# Minibinder mutations against a Boletales DNA 3'-5' helicase

Exposed strand edges and hydrophobic side chains pose a double problem: a binder must satisfy backbone hydrogen-bonding groups while covering oily surface and accommodating nearby charges. Here the site belongs to a Boletales DNA 3'-5' helicase, possibly a single domain of it, and the binder has 92 residues. All structures are models, and all binding effects are calculated from them, not measured.

Target sequence: MSSRQNVIPSIDEISATVYSTFRFQPCPWQIRSARAQLEAKDVITISPTGSGKTLCFWIPLLFHNRVMILITPLNILGDKNVDELKDINIPAICLKAKSATDKAFKDIAAAKYRVIIVSPERVLSDKRFDILWAN

Starting binder: QKKPKFSINFILNLKTPPGVSPESVAKTFRRFLGNDDDDDDDDVLELPALSTRAKIKLAAALILLEDKLRKRSDDDDDDDDFEIFLKQALEQ

This is the structural model for those sequences.
């Protein structure tokens, strides 16, 4: 039983955990972004292209056990994100036309994935998402 | 068998005009979303108190808005389009 999942970690704790997990030191703005996400839980992150915002999404996963819905344009980056998360033992699925099956939705409802990556078009159009939110 | 709790995050990569920082764009979104605090998390905005479905629709609409802004190359510098588009996206 871990009560630390409800406590906002310190700057030093985030830095140490990120280093042990990813082998580099996060910048101050990456730490601020991660803490804001842990405080608010449901957030919009605004990023200029190429700013390295992906790490900001992964840091909160190290401190909570909630399932993250990452809505992002479909592209090659979705598969890269799944691979990156797999490297740190966080199961994730990128829902594309071929992978958005009834089995995938059943697995999501069974909490088999920590991160669900989906395009905005797909999350708006596939009614199976409505079932997920109702649960 | 525990029901998962969802946390919603998305990447919003607005194509900003030259000389416009992401901080400035976040301030505009913060005003529109009713987050008018003097707090200064420039690039992370809390979603309003909405149902999970509404939060998902808002997030998806904002990303689609970002895609449209990215596709406009240079002929229009109409700042009002940004607020109008956000309003339309929220009603979807």
């Amino acid at each position: 039983m871990s009560s630390r999942q409800n406590v906002i970690p310190s700057i030093d704790e985030i830095s140490a955990t990120v280093y042990s997990t990813f082998r580099f030191q996060p910048c101050p703005w990456q730490i601020r972004s991660a803490r804001a996400q842990l405080e608010a839980k449901d957030v919009i992150t605004i990023s200029p292209t190429g700013s390295g915002k992906t790490l900001c999404f992964w840091i909160p996963l190290l401190f909570h056990n909630r399932v993250m819905i990452l809505i992002t344009p479909l592209n090659i980056l979705g598969d890269k994100n799944v691979d990156e998360l797999k490297d740190i033992n966080i199961p994730a699925i990128c829902l594309k036309a071929k992978s958005a099956t009834d089995k995938a939705f059943k697995d999501i409802a069974a909490a088999k994935y920590r991160v669900i990556i989906v395009s905005p078009e797909r999350v708006l159009s596939d009614k199976r998402f409505d079932i997920l939110w109702a649960n | 068998q525990k029901k998962p709790k969802f946390s919603i995050n998305f990447i919003l990569n607005l194509k900003t005009p030259p000389g416009v920082s992401p901080e400035s764009v976040a301030k505009t979104f913060r005003r529109f979303l009713g987050n008018d605090d003097d707090d200064d998390d420039d690039d992370v905005l809390e979603l309003p108190a909405l149902s999970t479905r509404a939060k998902i629709k808002l997030a998806a609409a904002l990303i689609l808005l970002e895609d449209k802004l990215r596709k406009r190359s240079d002929d229009d510098d109409d700042d009002d389009d940004f607020e109008i588009f956000l309003k339309q996206a929220l009603e979807q």

Mutations always refer to the binder, and each mutant is made from and compared with the best design so far.

## p.Leu12Tyr

Predicted binding is essentially unchanged by p.Leu12Tyr, which is not kept. In the binder's first strand, Leu12 packs against target Ile44 and pairs its backbone with Thr45. Tyrosine retains that pairing, adds one with Val43 and leans on Ile71 instead, apparently an even trade.

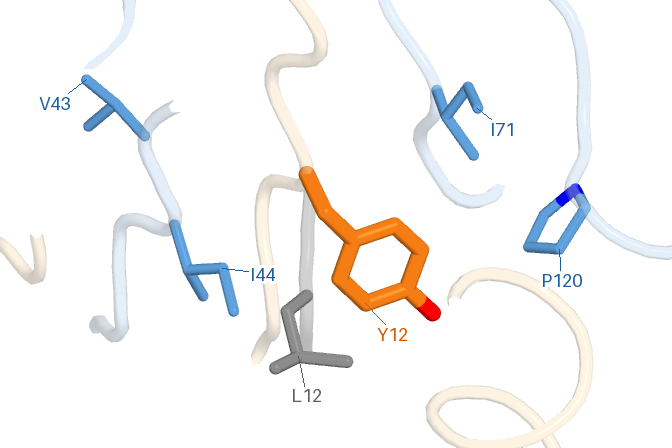
p.Leu12Tyr, overlaid on the new pose near Val43, Ile44 and Ile71, with the old side chain gray, the new one orange and target residues blue. These views use one predicted model apiece and draw its polar contacts as dashes; only those that persist from model to model count as bonds in the text.

## p.Ser7Asn

The calculation is indifferent to p.Ser7Asn, so the starting design stays. Ser7, early in the first strand, touches target Arg66 and pairs with Val67, whereas asparagine makes no steady contact. New backbone bonds farther along the strand may compensate.

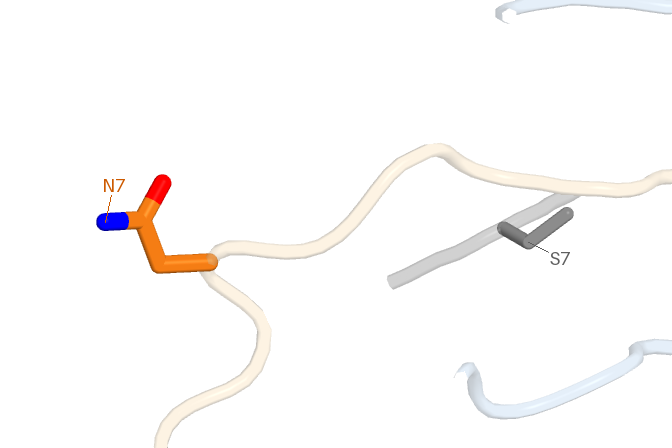
p.Ser7Asn, overlaid on the new pose, with no target residue near enough to draw.

## p.Ser7Asn, p.Asn13Asp, p.Asp43Gly and p.Leu62Ile

This combination improves predicted binding and becomes the best design so far. Asn7 here retains serine's contacts. In the same strand, Asp13 exchanges a hydrogen bond to target Ser47 for packing on Phe57 and Thr72, a hydrogen bond to Thr72 and backbone pairing with Ile71. Loop residue Gly43 loses the salt bridge to target Lys53 but still pairs with Ile46. In the second helix, position 62 loses its faint touch on target Ile44. Better strand anchoring is a plausible cause, though no single mutation can be credited.

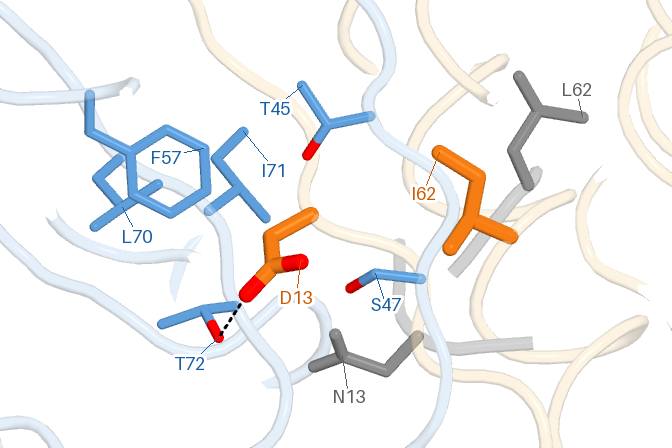
p.Asn13Asp and p.Leu62Ile, overlaid on the new pose, with target Ser47, Phe57, Ile71 and Thr72.

## p.Leu45Val

The model favors p.Leu45Val, and it is carried forward. This second-strand residue keeps its backbone bond to target Ile44, while its side chain moves from Ile46 to Ile44. Valine's β-branched shape suits strands and may steady the pairing.

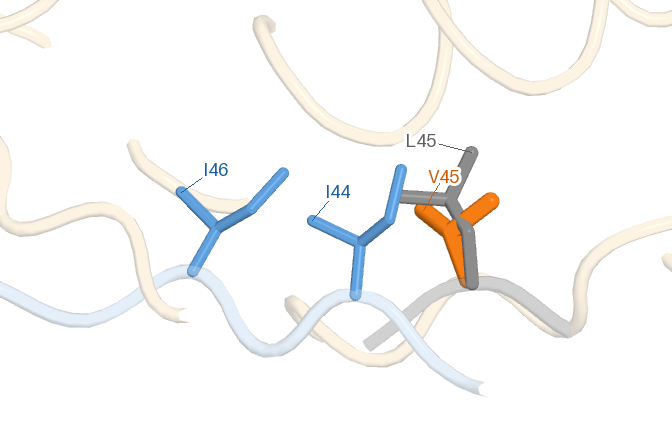
p.Leu45Val beside target Ile44 and Ile46.

## p.Leu12Phe, p.Glu46Pro and p.Leu47Glu

Predicted binding is much weaker with these mutations, which are dropped. No reliable pose emerges, so only the former contacts are known. Leu12 and loop residue Leu47 both cover target Ile44, and Glu46 forms salt bridges to target Arg32 and Lys41. Proline could disrupt the second strand, and Glu47 would put negative charge beside target Asp42.

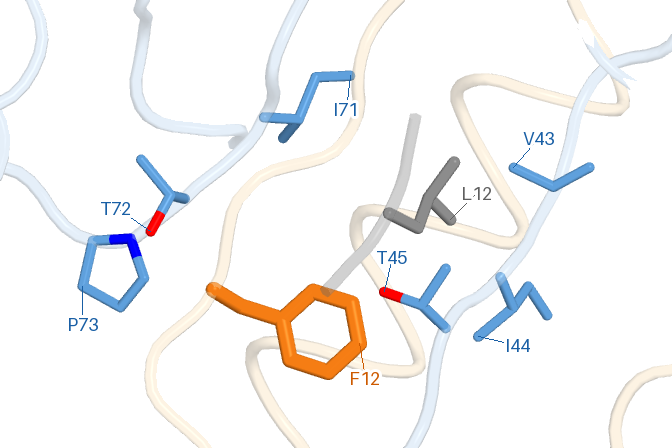
p.Leu12Phe, placed on the earlier pose near target Val43, Ile44, Thr45 and Ile71.

## p.Asp38Glu, p.Val45Ala and p.Leu47Lys

The calculation strongly disfavors this set, so it is discarded. Again the model cannot place the binder with confidence. Loop residue Asp38 has no steady contact to lose, but Val45 and Leu47 both pack against target Ile44. Shrinking one and charging the other plausibly strips its hydrophobic cover.

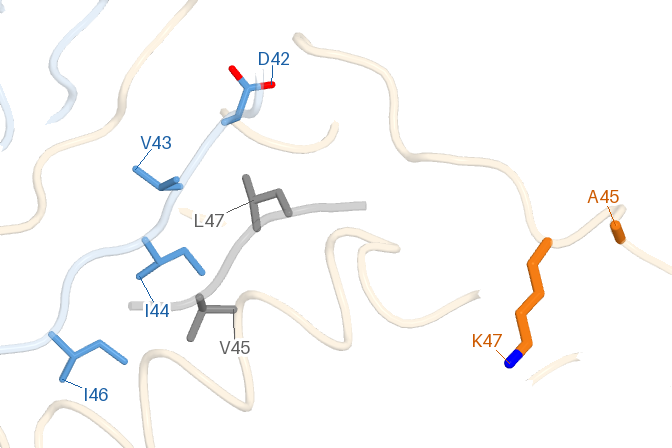
p.Leu47Lys and p.Val45Ala, placed on the earlier pose beside target Asp42, Val43, Ile44 and Ile46.

## p.Ile11Val, p.Asp42Gly and p.Glu46Asp

The mutant carrying these changes is far less likely to bind, by the model, and is set aside. Val11, in the first strand, preserves isoleucine's contacts. Gly42, in the acidic loop, loses packing on target Trp29 and a salt bridge to Arg32. The shorter Asp46 still reaches target Lys41, but not Arg32 or Ala36. Weaker pairing with that arginine is a likely cost.

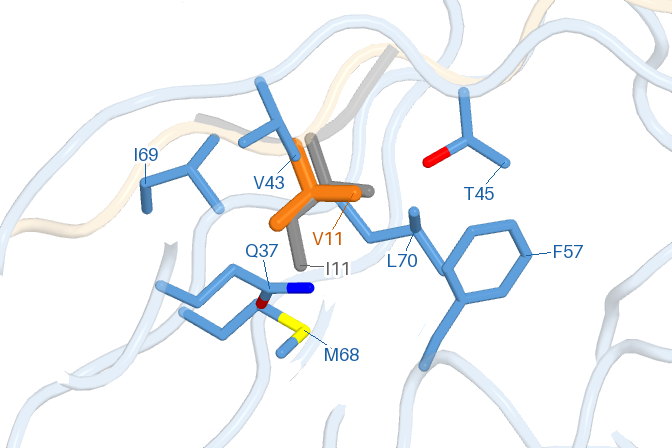
p.Ile11Val among target Gln37, Val43, Phe57, Met68 and Leu70.

## p.Ala59Ile

The predicted effect of p.Ala59Ile is positive, and the mutation is kept. From the second helix, alanine touches target Ile71 and Pro120; isoleucine also reaches Leu124. The larger side chain probably fills this hydrophobic patch more completely.

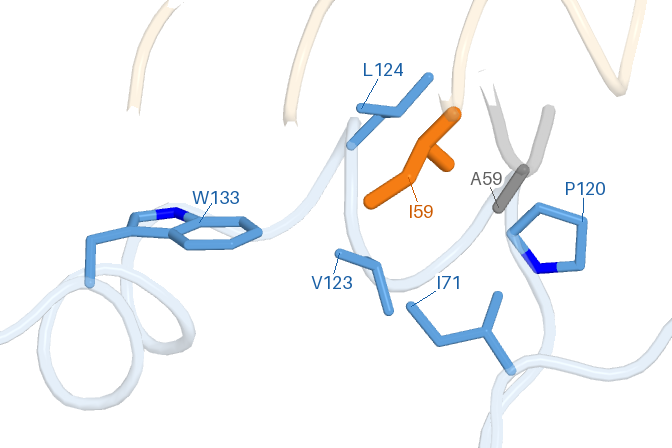
p.Ala59Ile with target Ile71, Pro120, Val123, Leu124 and Trp133.

## p.Phe6Arg, p.Phe10Tyr, p.Leu14Asn and p.Ile56Met

Together these sharply reduce predicted binding and are not retained. The pose shifts, and loop position 6 moves from target Ile108 and Ala109 to Val67, Ile69 and Trp133. In the first strand, Tyr10 loses phenylalanine's packing on target Asp42, Ile69, Ile71 and Trp133, while Asn14 leaves Ile46 for Ser47, Pro48 and Thr49. Met56, in the second helix, gains hydrophobic contacts, but these seemingly cannot offset a rearranged, more polar strand.

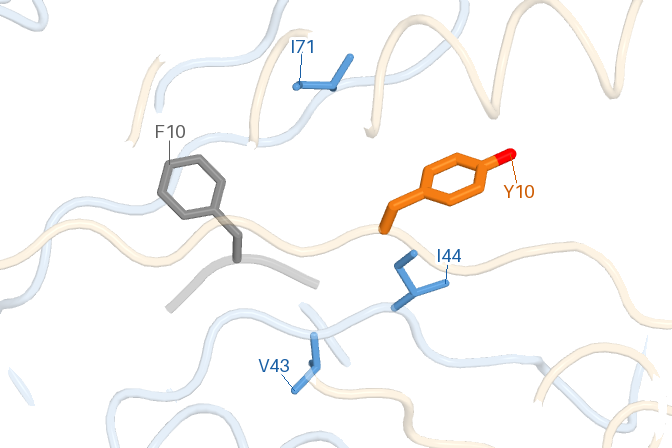
p.Phe10Tyr, overlaid on the new pose near target Val43, Ile44 and Ile71.

## p.Pro4Ser, p.Lys15Glu and p.Thr16Val

Predicted binding stays about level, and none of these is adopted. Loop position 4 has no steady contact either way. At the end of the first strand, Glu15 loses lysine's hydrogen bond to target Ser47 and its contact with Leu74. Val16 loses threonine's side-chain bond to Ser47 but keeps the backbone pairing, which may matter more.

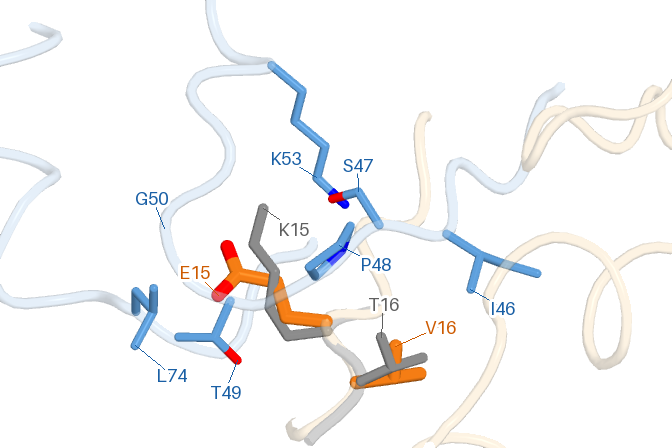
p.Lys15Glu and p.Thr16Val near target Ser47, Thr49, Lys53 and Leu74.

## p.Asn7Leu, p.Ile11Phe, p.Asp40Glu and p.Val44Phe

The predicted effect of this group is strongly negative, and it is dropped. Leu7 keeps asparagine's contacts, and loop residue Glu40 keeps the salt bridge to target Arg32, though not the packing. Phe11 trades target Gln37 for Val43 and Thr45. In the second strand, Phe44 adds target Val43 but loses a backbone bond to Arg32. Binder Asp13 also lets go of target Thr72, so the bulky rings may distort the fit.

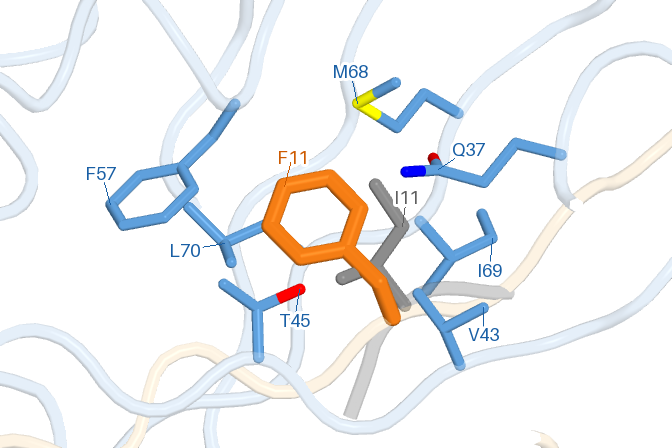
p.Ile11Phe among target Val43, Thr45, Phe57, Met68 and Leu70.

## p.Ile11Val

Alone, p.Ile11Val leaves predicted binding about the same, so isoleucine stays. Valine retains the backbone bonds to target Ile69 and Ile71 and the packing on Gln37, Phe57, Met68 and Leu70, adding Val43. This tolerance points to p.Asp42Gly, p.Glu46Asp or both as the source of the earlier loss.

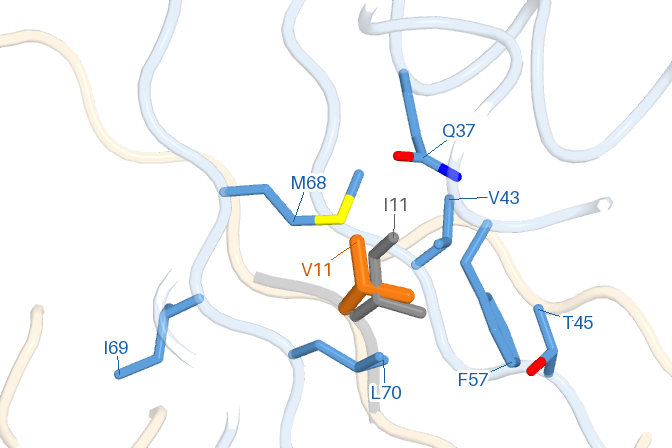
p.Ile11Val with target Gln37, Val43, Phe57, Met68 and Leu70.

## p.Lys15Glu

Predicted binding is weaker with p.Lys15Glu alone, and lysine remains. Glutamate touches target Thr49 but gives up the Ser47 hydrogen bond and Leu74 packing. A new salt bridge from binder Asp13 to target Lys53 appears insufficient to compensate. Accompanying mutations may have masked this cost earlier.

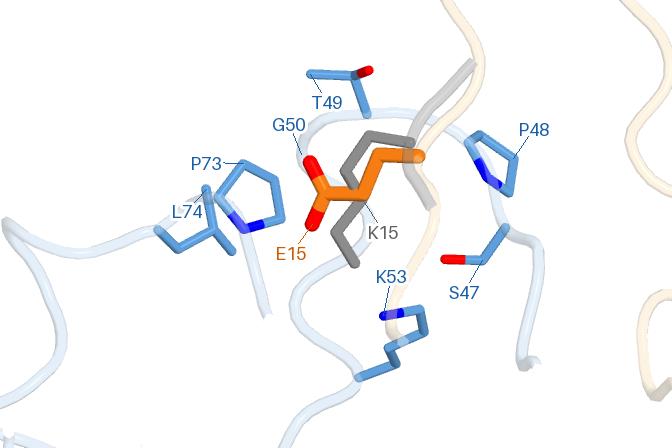
p.Lys15Glu near target Ser47, Thr49, Lys53 and Leu74.

## p.Ile11Met, p.Phe29Tyr, p.Arg30Glu and p.Asp40Glu

These mutations greatly reduce predicted binding and are discarded. Met11 loses the backbone bonds to target Ile69 and Ile71, touching only Thr54 and Phe57. In the first helix, Tyr29 keeps target Ile46 but loses Ile44, while Glu30 removes a positive charge near Arg32. Glu40 only grazes that arginine. Disturbed strand pairing may outweigh any relief of repulsion.

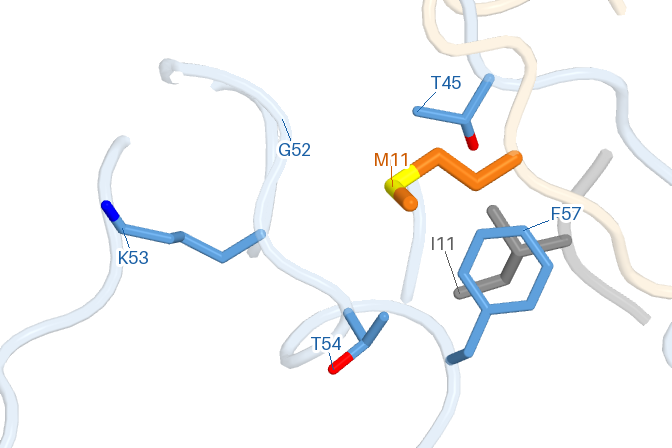
p.Ile11Met, overlaid on the new pose near target Thr45, Thr54 and Phe57.

## p.Ala60Gln

The calculation shows no clear preference for p.Ala60Gln, which is not kept. This second-helix alanine grazes target Leu124, and glutamine packs against it. A polar side chain probably gains little from that hydrophobic neighbor.

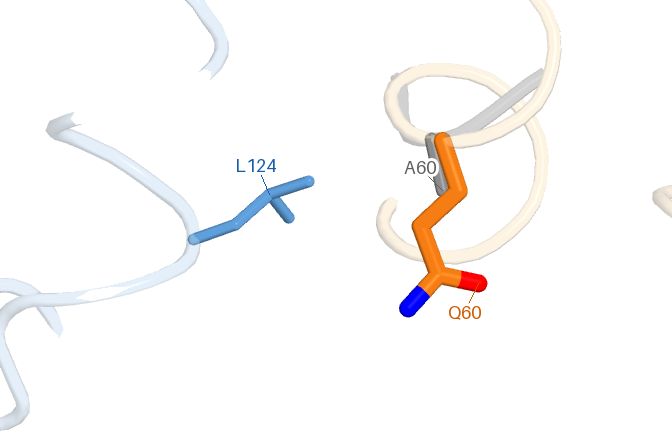
p.Ala60Gln beside target Leu124.

## p.Lys15Glu, p.Ala49Ser and p.Ile56Lys

The predicted effect of this combination is neutral, leaving the best design so far in place. Glu15 again loses target Ser47 and Leu74, and loop position 49 has no steady contact before or after. Lys56 keeps isoleucine's packing on target Trp133, adds Leu124 and forms a salt bridge to Asp130. These gains may offset the cost of Glu15.

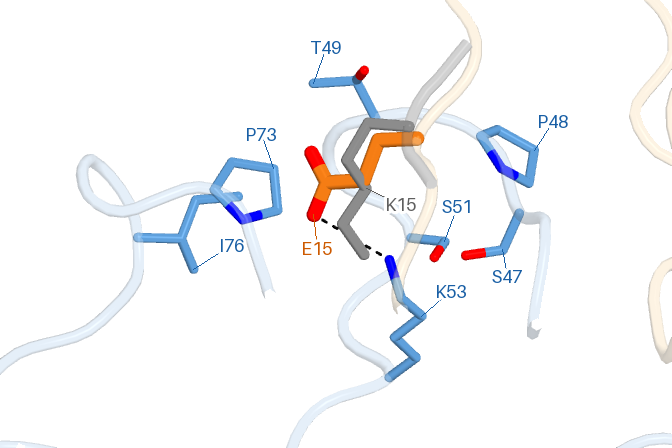
p.Lys15Glu with target Ser47, Thr49 and Lys53.

## p.Phe6Ser, p.Thr16Val and p.Ile56Lys

Predicted binding is stronger with this set, and it is carried forward. Ser6 gives up target Ile108 and Ala109, only brushing Val67 and Asn135. Val16 loses threonine's side-chain bond but keeps the backbone pairing and now packs on target Ile46. Lys56 again adds target Leu124 and Asp130 to Trp133. Lysine plausibly suits this spot by laying its carbon chain on hydrophobic surface while its tip meets the acid, although no mutant isolates its contribution.

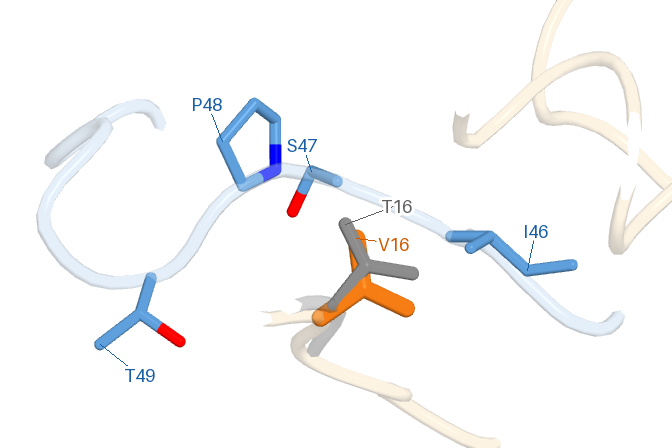
p.Thr16Val beside target Ile46, Ser47, Pro48 and Thr49.

## The resulting design

The best design overall carries p.Phe6Ser, p.Ser7Asn, p.Asn13Asp, p.Thr16Val, p.Asp43Gly, p.Leu45Val, p.Ile56Lys, p.Ala59Ile and p.Leu62Ile. Its predicted binding is far stronger than that of the starting binder, and its interface is modelled with confidence.

Final binder: QKKPKSNINFILDLKVPPGVSPESVAKTFRRFLGNDDDDDDDGVVELPALSTRAKKKLIAAIILLEDKLRKRSDDDDDDDDFEIFLKQALEQ

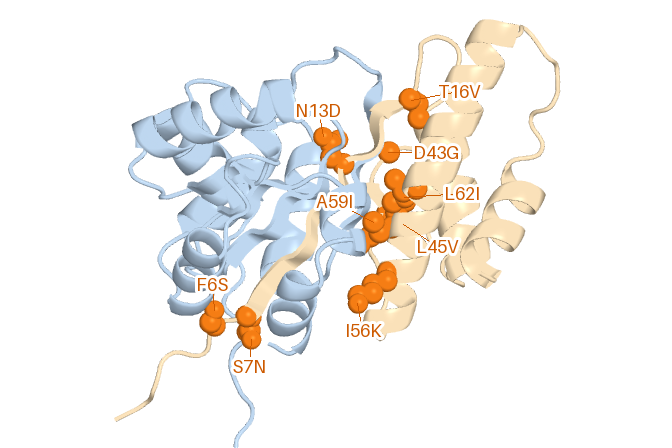
The final complex, with the target pale blue, the binder pale orange and side chains that differ from the start as orange spheres.

## What this target wants from a binder

The predictions favor backbone pairing first: binder residues 7–16 run along target Val67–Ile71 and Val43–Thr49, and residues 43–47 pair with target Asp42–Ile46. On the binder, they favor isoleucine or valine at 11, valine at 45, lysine over glutamate at 15, and isoleucine over alanine at 59.

Evidence from combined mutations is less certain. It supports hydrophobic binder residues at 10, 14, 29 and 47, acids at 40, 42 and 46 around target Arg32, Asp13 against target Thr72, and Lys56 against target Asp130 and Trp133.

Changes to avoid, each seen only in strongly disfavored combinations, include charge at binder position 47, proline at 46, phenylalanine at 11 or 44, methionine at 11, and loss of the salt bridges to target Arg32.